Interviewer: The target is a TusA-related sulfurtransferase from Proteinivoraceae, possibly a single domain of it: MRKLDARGLACPEPLLMFKRELDLGGSFQLTVDSNVAKENISRFCNSKGVKYQLEEEGAEYTFKVGS

The starting antibody Fv, numbered sequentially along each chain, is: VH: QVQLVQSGAELKKPGSSVKVSCKASGYTSTYYTMNWVKQAPGQGLEWIGRIITRFDETHYNQDFKDKATLTVDKSTNTAYMELSSLRSEDTAVYYCARGGPDDIYDWGQGTLVTVSS VL: DIQMTQSPSTLSASVGDRVTITCKASENIFGLLSWYQQKPGKAPKLLIYGATYLHTGVPSRFSGSGSGTDFTLTISSLQPDDFATYYCGQFADYPLTFGQGTKVEVK

Folding the sequences together gives this model.
Amino acid sequence: MRKLDARGLACPEPLLMFKRELDLGGSFQLTVDSNVAKENISRFCNSKGVKYQLEEEGAEYTFKVGS
Amino acid sequence: QVQLVQSGAELKKPGSSVKVSCKASGYTSTYYTMNWVKQAPGQGLEWIGRIITRFDETHYNQDFKDKATLTVDKSTNTAYMELSSLRSEDTAVYYCARGGPDDIYDWGQGTLVTVSS
Amino acid sequence: DIQMTQSPSTLSASVGDRVTITCKASENIFGLLSWYQQKPGKAPKLLIYGATYLHTGVPSRFSGSGSGTDFTLTISSLQPDDFATYYCGQFADYPLTFGQGTKVEVK
Repeated sequence: MRKLDARGLACPEPLLMFKRELDLGGSFQLTVDSNVAKENISRFCNSKGVKYQLEEEGAEYTFKVGS
Repeated sequence: QVQLVQSGAELKKPGSSVKVSCKASGYTSTYYTMNWVKQAPGQGLEWIGRIITRFDETHYNQDFKDKATLTVDKSTNTAYMELSSLRSEDTAVYYCARGGPDDIYDWGQGTLVTVSS
Repeated sequence: DIQMTQSPSTLSASVGDRVTITCKASENIFGLLSWYQQKPGKAPKLLIYGATYLHTGVPSRFSGSGSGTDFTLTISSLQPDDFATYYCGQFADYPLTFGQGTKVEVK
């Protein structure tokens, strides 16, 4: 499973990283430390029908896709 | 206590270049995104580009790709924007704006660049 | 490029008025939108980030709403300090773009 770290990044970078990994297919996870990034990756996934698991640890959010 | 302080106003002739600095203080994070924004007199805001310090990546608005060069000196926490081949259309206030998580941006005070013959 | 269109360009209002400013994106930007206030000779000041989050220190009379393509900044009861120009900015894709601004001035 590919593991991407988008912590400390301002929009649009976390969403663009997520989109690029999604286009590659297979399993990956991406971690953000922003409510804005978390909400907007979630909105993107919901709008596109992408299944994901979301884990919260403190102020960090990890999206897991394809697991 | 975070602060962005830009270099002072510049009066330049057409064809010359200018380098505007933006010094950050009070920040503890090592990763950030520094943006530059143009505001011509009486006009709105126009994004020039940004540098993403984690990746050493620069993204430019296509309209500024041949005009602006963005750099960062991490040892002094100072970002720079160089504008080349200055023309009267380049007369504007230029802002630096530092972004991090949640896209909360801190803005510098602005630097007036005046280009006149 | 994502075009941001603000309405109105100019708004005349009195202290105590409810003020509504809209911003429309040319494509879905989800909630990747911020609102800024700018007074003459000053840098823009962040009011709202992520479409709806009030930035620290901003009075609660300011609120943001919307998602997708249509966004609204509301000032519930205009105060003398609120006469300024307001900009929306999108952060969903490069290049980052702003609305053309809305000037709120004394009626």

Designer: All structures and binding outcomes here come from evaluating computer models of the interface, not from measurement.

Interviewer: What happens with heavy-chain p.Gly100Leu + p.Tyr105Val and light-chain p.Phe91Leu + p.Leu96Gly?

Designer: Gly100 and Tyr105 skim the target's loop around Ala10, while Phe91 rests on target Cys11 and Leu96 on Pro12. The variant is strongly disfavored by the calculation. It yields no reliable bound arrangement, so contacts cannot tell us which substitution is responsible.

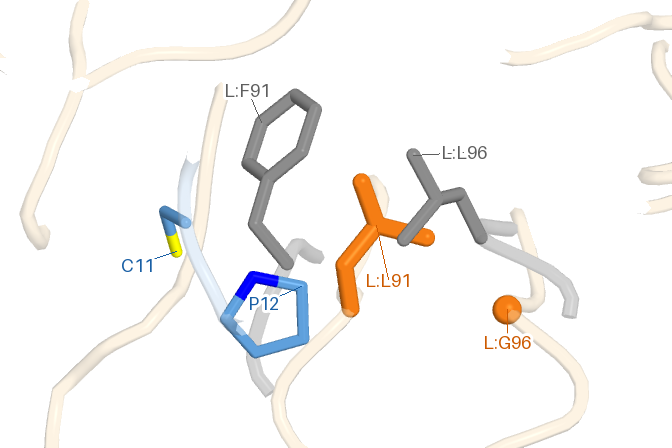
Light-chain p.Phe91Leu + p.Leu96Gly by target Cys11 and Pro12, with old side chains gray, new ones orange and target residues blue. In every panel, a dashed line is a polar contact in that particular model; the text counts only contacts that most of the models share.

Interviewer: And light-chain p.Leu32Met?

Designer: Leu32, in CDR-L1, lies against target Cys11 and Asn40. The substitution is a predicted gain and enters the working design. Methionine keeps those neighbors and also reaches Pro12 and Leu15, while light-chain Tyr53 gains a hydrogen bond to target Asn35. A longer, flexible side chain probably fills this largely nonpolar patch better than branched leucine.

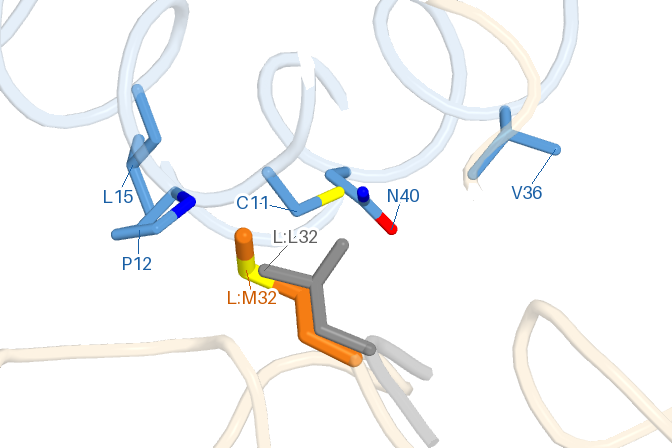
Light-chain p.Leu32Met with target Cys11, Pro12, Leu15 and Asn40.

Interviewer: How about heavy-chain p.Pro101Lys with light-chain p.Phe30Tyr?

Designer: Pro101, in CDR-H3, touches target Gly8 and Asp33, and its backbone hydrogen-bonds to Ser34. Phe30 lies along the target helix bearing Arg43, Phe44 and Ser47. The pair comes out ahead in the prediction, and both are kept. Lys101 adds a salt bridge to Asp33 and closer contact with Ser34. Tyr30 trades Ser47 for Leu15 and retains a backbone hydrogen bond to Arg43. Either substitution could account for the improvement.

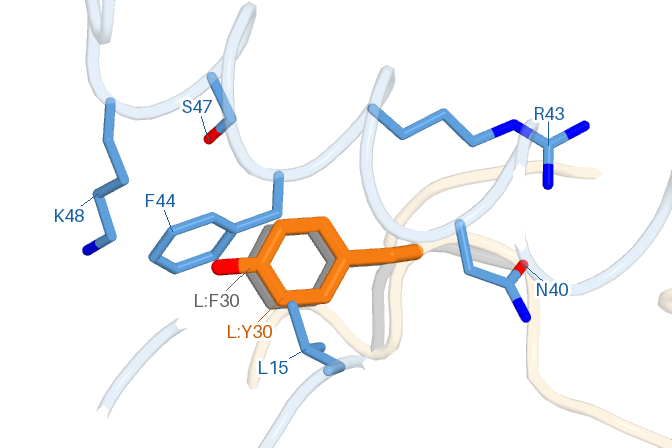
Light-chain p.Phe30Tyr with target Leu15, Arg43, Phe44 and Ser47.

Interviewer: What does heavy-chain p.Lys101Tyr do?

Designer: It replaces the lysine that pairs with target Asp33 and touches Gly8 and Ser34. The result is a large predicted loss. Tyrosine touches the same residues, but the salt bridge and the backbone bond to Ser34 disappear. Covering this polar edge with a ring apparently cannot substitute for those interactions.

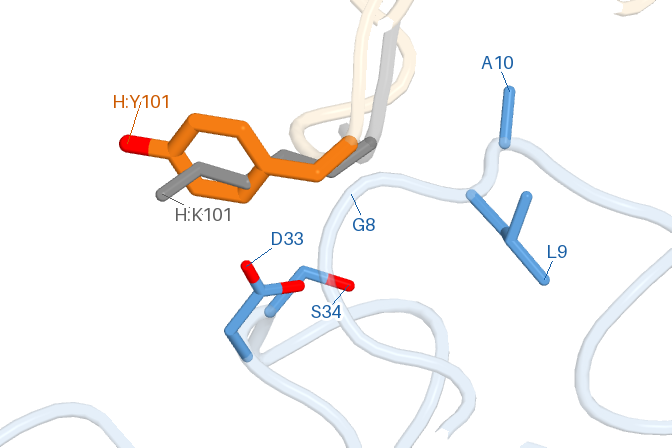
Heavy-chain p.Lys101Tyr with target Gly8, Asp33 and Ser34.

Interviewer: And light-chain p.Asp93Gly?

Designer: Asp93, in CDR-L3, only grazes target Pro12 and Leu16. The substitution is predicted to be tolerated, with essentially no change, and the working design keeps aspartate. Glycine still brushes Pro12, so the side chain seems to contribute little.

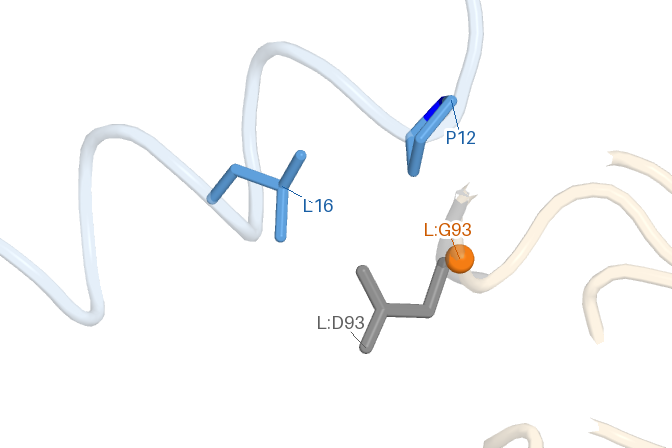
Light-chain p.Asp93Gly with target Pro12 and Leu16.

Interviewer: What about heavy-chain p.Lys101Ile?

Designer: The starting point is again lysine, bonded to target Asp33 and Ser34. This variant comes out behind in the prediction, though less severely than tyrosine. Isoleucine stays against both residues but bonds to neither, and it loses Gly8. Together, these variants suggest that a slender, positive side chain suits this acidic spot better than uncharged bulk.

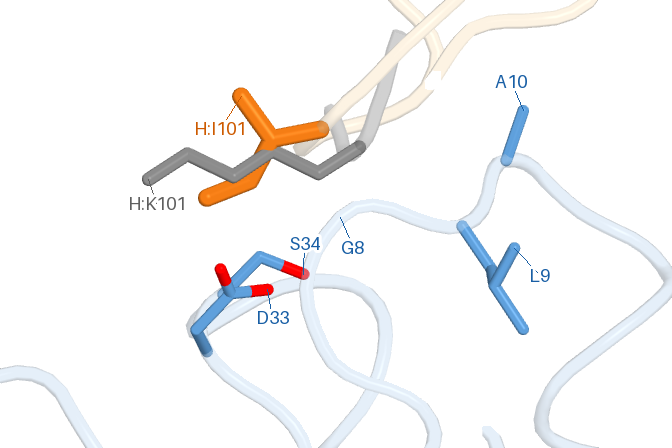
Heavy-chain p.Lys101Ile with target Gly8, Asp33 and Ser34.

Interviewer: How does heavy-chain p.Arg54Glu fare with light-chain p.Tyr53Phe?

Designer: Arg54, in CDR-H2, forms a salt bridge with target Asp5, hydrogen-bonds to the backbone of Asp5 and Arg7, and touches Leu9. Tyr53 contacts target Val36 and hydrogen-bonds to Glu39. The combination is predicted to be highly damaging. Neither new residue holds a lasting contact. Glutamate may be repelled by Asp5, and phenylalanine lacks the hydroxyl for Glu39, but their effects cannot be separated here.

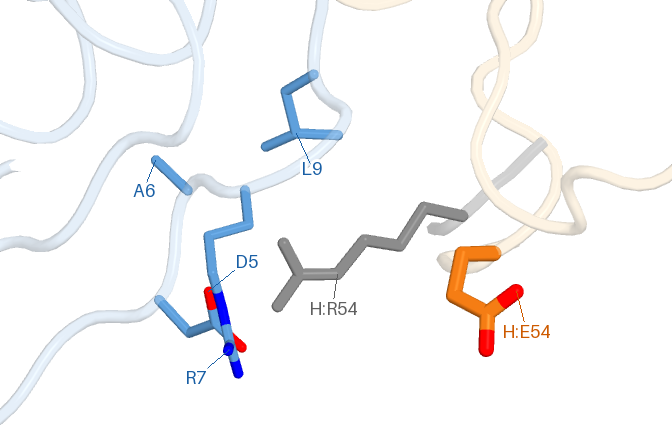
Heavy-chain p.Arg54Glu with target Asp5, Arg7 and Leu9.

Interviewer: What comes of light-chain p.Gly31His?

Designer: Gly31 sits at the fringe of target Asn40 and Arg43. Histidine is disfavored by the calculation. It lies against Arg43 and hydrogen-bonds to it, and its backbone bonds to Asn40, yet neighboring Tyr30 loses its own backbone bond to Arg43. The added bulk may shift the loop off the helix, at a cost the new bonds do not repay.

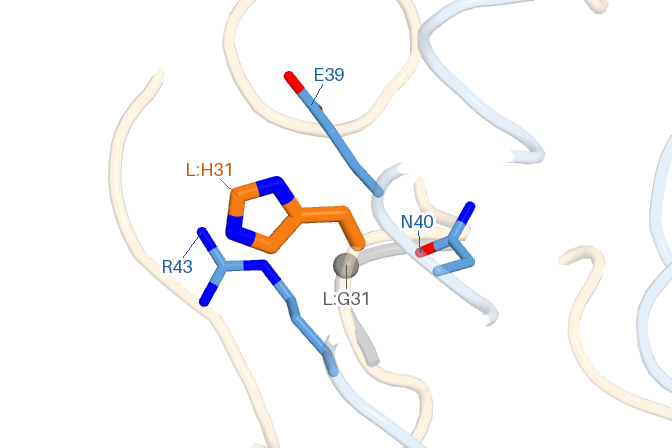
Light-chain p.Gly31His with target Asn40 and Arg43.

Interviewer: Take heavy-chain p.Tyr31Ile + p.Arg50Met + p.Asp103Phe with light-chain p.Ala92Trp.

Designer: Tyr31 has no persistent partner. Arg50 and Asp103 both hydrogen-bond to the backbone of target Cys11, and Asp103 also touches Ala10. Ala92 is in faint contact with target Pro12 and Leu16. The variant falls far behind in the prediction, and the model cannot place it dependably. Lost hydrogen bonds or crowding by the new rings could contribute, but neither is isolated.

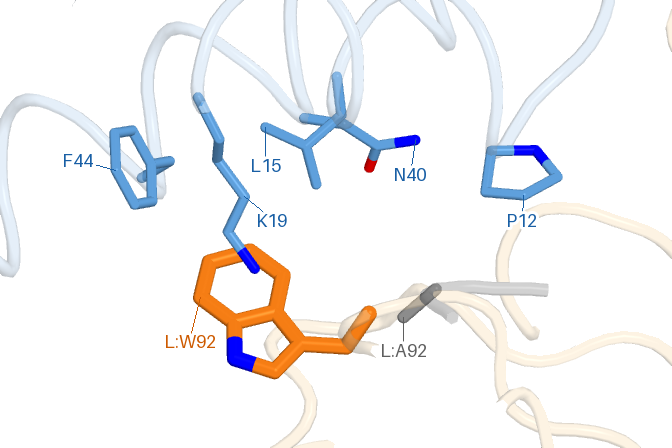
Light-chain p.Ala92Trp with target Pro12, Leu15 and Lys19.

Interviewer: And heavy-chain p.Arg50Tyr alone?

Designer: That replaces the arginine bonded to the backbone of target Cys11. It is strongly disfavored by the calculation. Tyrosine meets Pro12 and hydrogen-bonds to Glu13 instead. Meanwhile, heavy-chain Arg54 loses its bond to the Asp5 backbone, light-chain Phe91 leaves Cys11, and light-chain Tyr94 no longer rests on Glu13. I infer that arginine's reach and charge help seat this target loop for both chains.

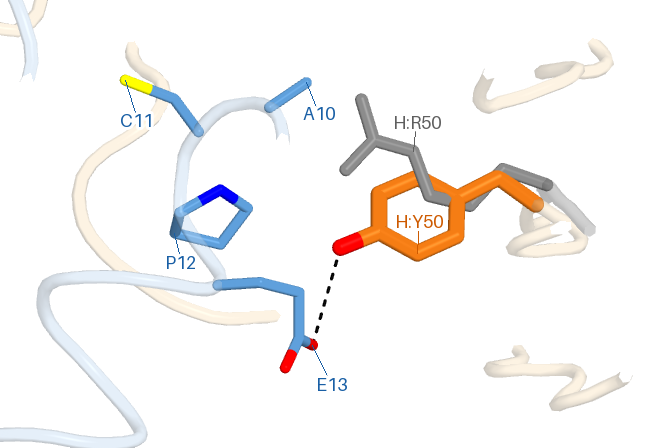
Heavy-chain p.Arg50Tyr with target Cys11, Pro12 and Glu13.

Interviewer: What about heavy-chain p.Thr53Val with light-chain p.Met32Ala?

Designer: Thr53 makes no regular contact, whereas Met32 lies against target Cys11, Leu15 and Asn40. The pair gives a predicted loss. Val53 remains out of contact, and Ala32 merely brushes Asn40. Light-chain Tyr30 and Gly31 pick up contacts with Asn40, while heavy-chain Arg54 loses contacts with Asp5 and Leu9. Emptying the space methionine filled is a plausible cause, though valine could act indirectly.

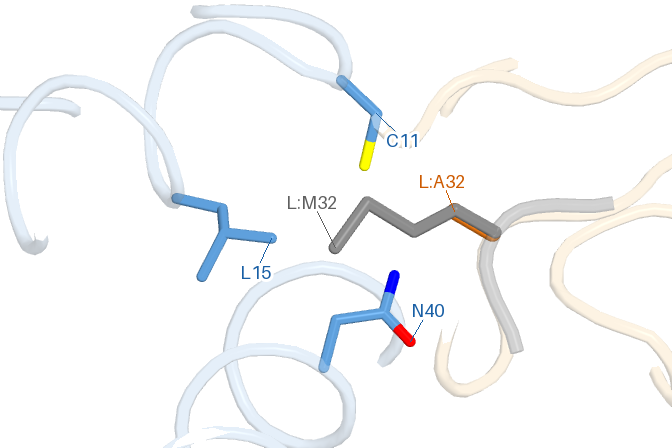
Light-chain p.Met32Ala with target Cys11, Leu15 and Asn40.

Interviewer: How about heavy-chain p.Gly99Ala + p.Gly100Thr + p.Asp103Gly with light-chain p.Phe91Gln?

Designer: Gly99 has no stable contact, and Gly100 skims target Ala10. Asp103 touches Ala10 and bonds to the Cys11 backbone, while Phe91 rests on Cys11. The variant is predicted to be advantageous, and all four substitutions join the working design. Ala99 and Thr100 only graze Ala10, Gly103 holds no contact, and Gln91 lightly touches Cys11 and Pro12. Heavy-chain Arg54 also loses contacts with Asp5 and Leu9. The contacts do not explain this gain. CDR-H3 may settle into a better shape, but no single substitution can be credited.

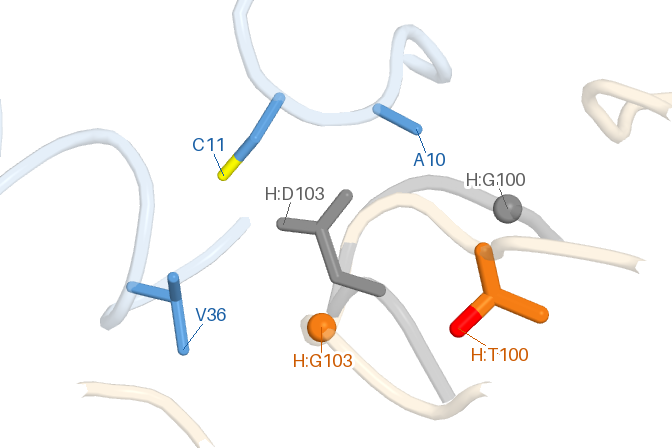
Heavy-chain p.Asp103Gly + p.Gly100Thr with target Ala10 and Cys11.

Interviewer: What happens with heavy-chain p.Asp102Ala and light-chain p.Tyr49Ile + p.Asp93Asn + p.Tyr94Asp?

Designer: Asp102 brushes target Ser34 and Val36, Tyr49 leans on Val36, and Asp93 grazes Pro12 and Leu16. Tyr94 covers Pro12, Glu13 and Leu16, hydrogen-bonding to Glu13. The predicted loss is large. Ala102 and Ile49 are out of contact, and Asp94 scarcely reaches Leu16. New bonds to target Lys19 appear, including one from Asn93, but light-chain Tyr30 loses Leu15 and Met32 loses Cys11. Swapping the Tyr94 ring for an acid near Glu13 is a likely contributor, although it is not tested alone.

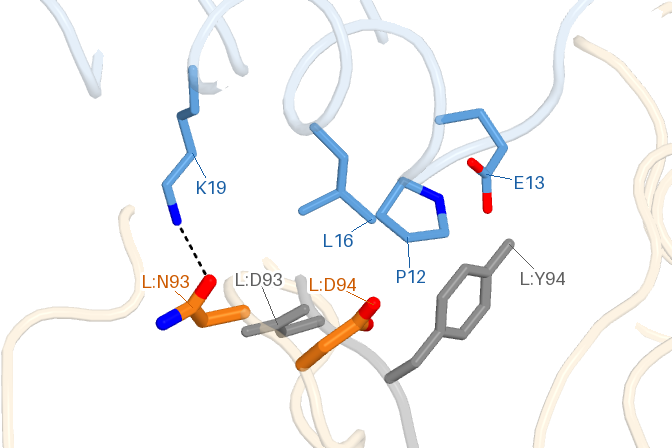
Light-chain p.Tyr94Asp + p.Asp93Asn with target Pro12, Glu13, Leu16 and Lys19.

Interviewer: And light-chain p.Tyr53Glu?

Designer: Tyr53, in CDR-L2, lies against target Glu39 and hydrogen-bonds to it. The prediction comes out about level, and tyrosine stays. Glutamate makes no lasting contact, so that bond appears dispensable here. This hints that heavy-chain p.Arg54Glu was the costlier half of the earlier pair, though the background and the replacement both differ.

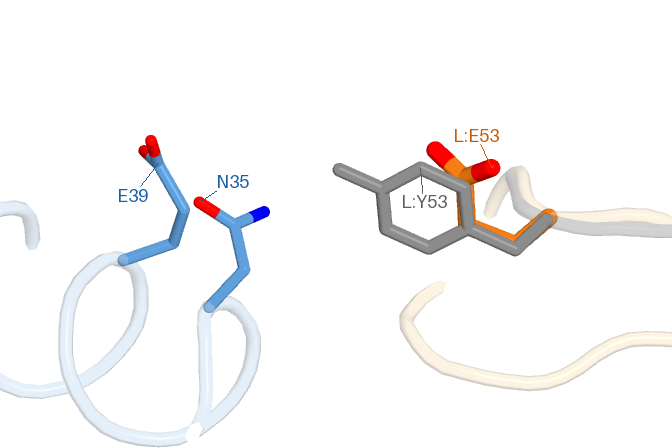
Light-chain p.Tyr53Glu with target Asn35 and Glu39.

Interviewer: What about light-chain p.Tyr30Phe + p.Met32Val + p.Gln91Glu + p.Ala92Gly?

Designer: Tyr30 spans target Leu15, Arg43, Phe44 and Ser47, and Met32 touches Cys11, Pro12, Leu15 and Asn40. Gln91 and Ala92 sit loosely around Pro12. The set is predicted to be severely damaging. Phe30 gains Lys48 but loses Leu15, and Val32 retains only Asn40. Glu91 meets Pro12, and the Gly92 backbone bonds to Lys19. Uncovering the nonpolar patch would fit the other results at position 32, though the new charge at 91 may also matter.

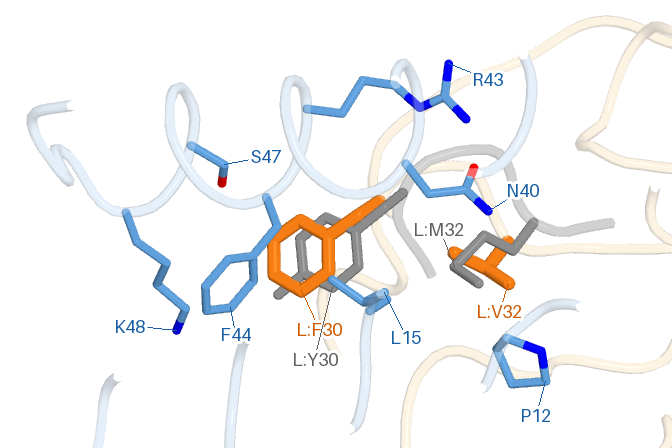
Light-chain p.Tyr30Phe + p.Met32Val with target Pro12, Leu15, Asn40 and Arg43.

Interviewer: Which design is best overall?

Designer: The one carrying heavy-chain p.Gly99Ala + p.Gly100Thr + p.Pro101Lys + p.Asp103Gly and light-chain p.Phe30Tyr + p.Leu32Met + p.Phe91Gln. It comes out far ahead of the start in the prediction, with a confidently modelled interface.

Its sequence is: VH: QVQLVQSGAELKKPGSSVKVSCKASGYTSTYYTMNWVKQAPGQGLEWIGRIITRFDETHYNQDFKDKATLTVDKSTNTAYMELSSLRSEDTAVYYCARATKDGIYDWGQGTLVTVSS VL: DIQMTQSPSTLSASVGDRVTITCKASENIYGMLSWYQQKPGKAPKLLIYGATYLHTGVPSRFSGSGSGTDFTLTISSLQPDDFATYYCGQQADYPLTFGQGTKVEVK

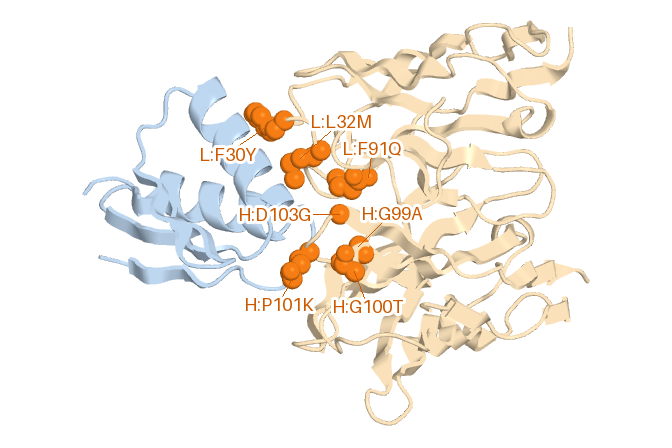
The whole final complex, with the target pale blue, the binder pale orange and side chains that differ from the start as orange spheres.

Interviewer: So what does this target want from a binder?

Designer: The predictions favor covering the patch formed by target Cys11, Pro12, Leu15 and Asn40 with a long, flexible, nonpolar side chain, as light-chain Met32 does. Light-chain tyrosines flank it: Tyr30 against target Leu15, Arg43 and Phe44, and Tyr94 over Pro12, Glu13 and Leu16. Between Tyr30 and Met32, glycine does better than histidine.

On the heavy chain, they favor long, positive side chains. In the final model, Arg50 forms a salt bridge with target Glu13, and Arg54 bonds to the Arg7 backbone. Lys101 lies against Gly8, Asp33 and Ser34, although its earlier salt bridge is not evident there. Light-chain positions 53 and 93 look more forgiving.

The calculations argue against tyrosine at heavy-chain 50 and uncharged bulk at 101. Less certainly, since these came in combinations, they discourage shortening light-chain 32 or placing acids at heavy-chain 54 and light-chain 94. They also discourage gaining a new hydrogen bond at the expense of the neighboring residues' fit.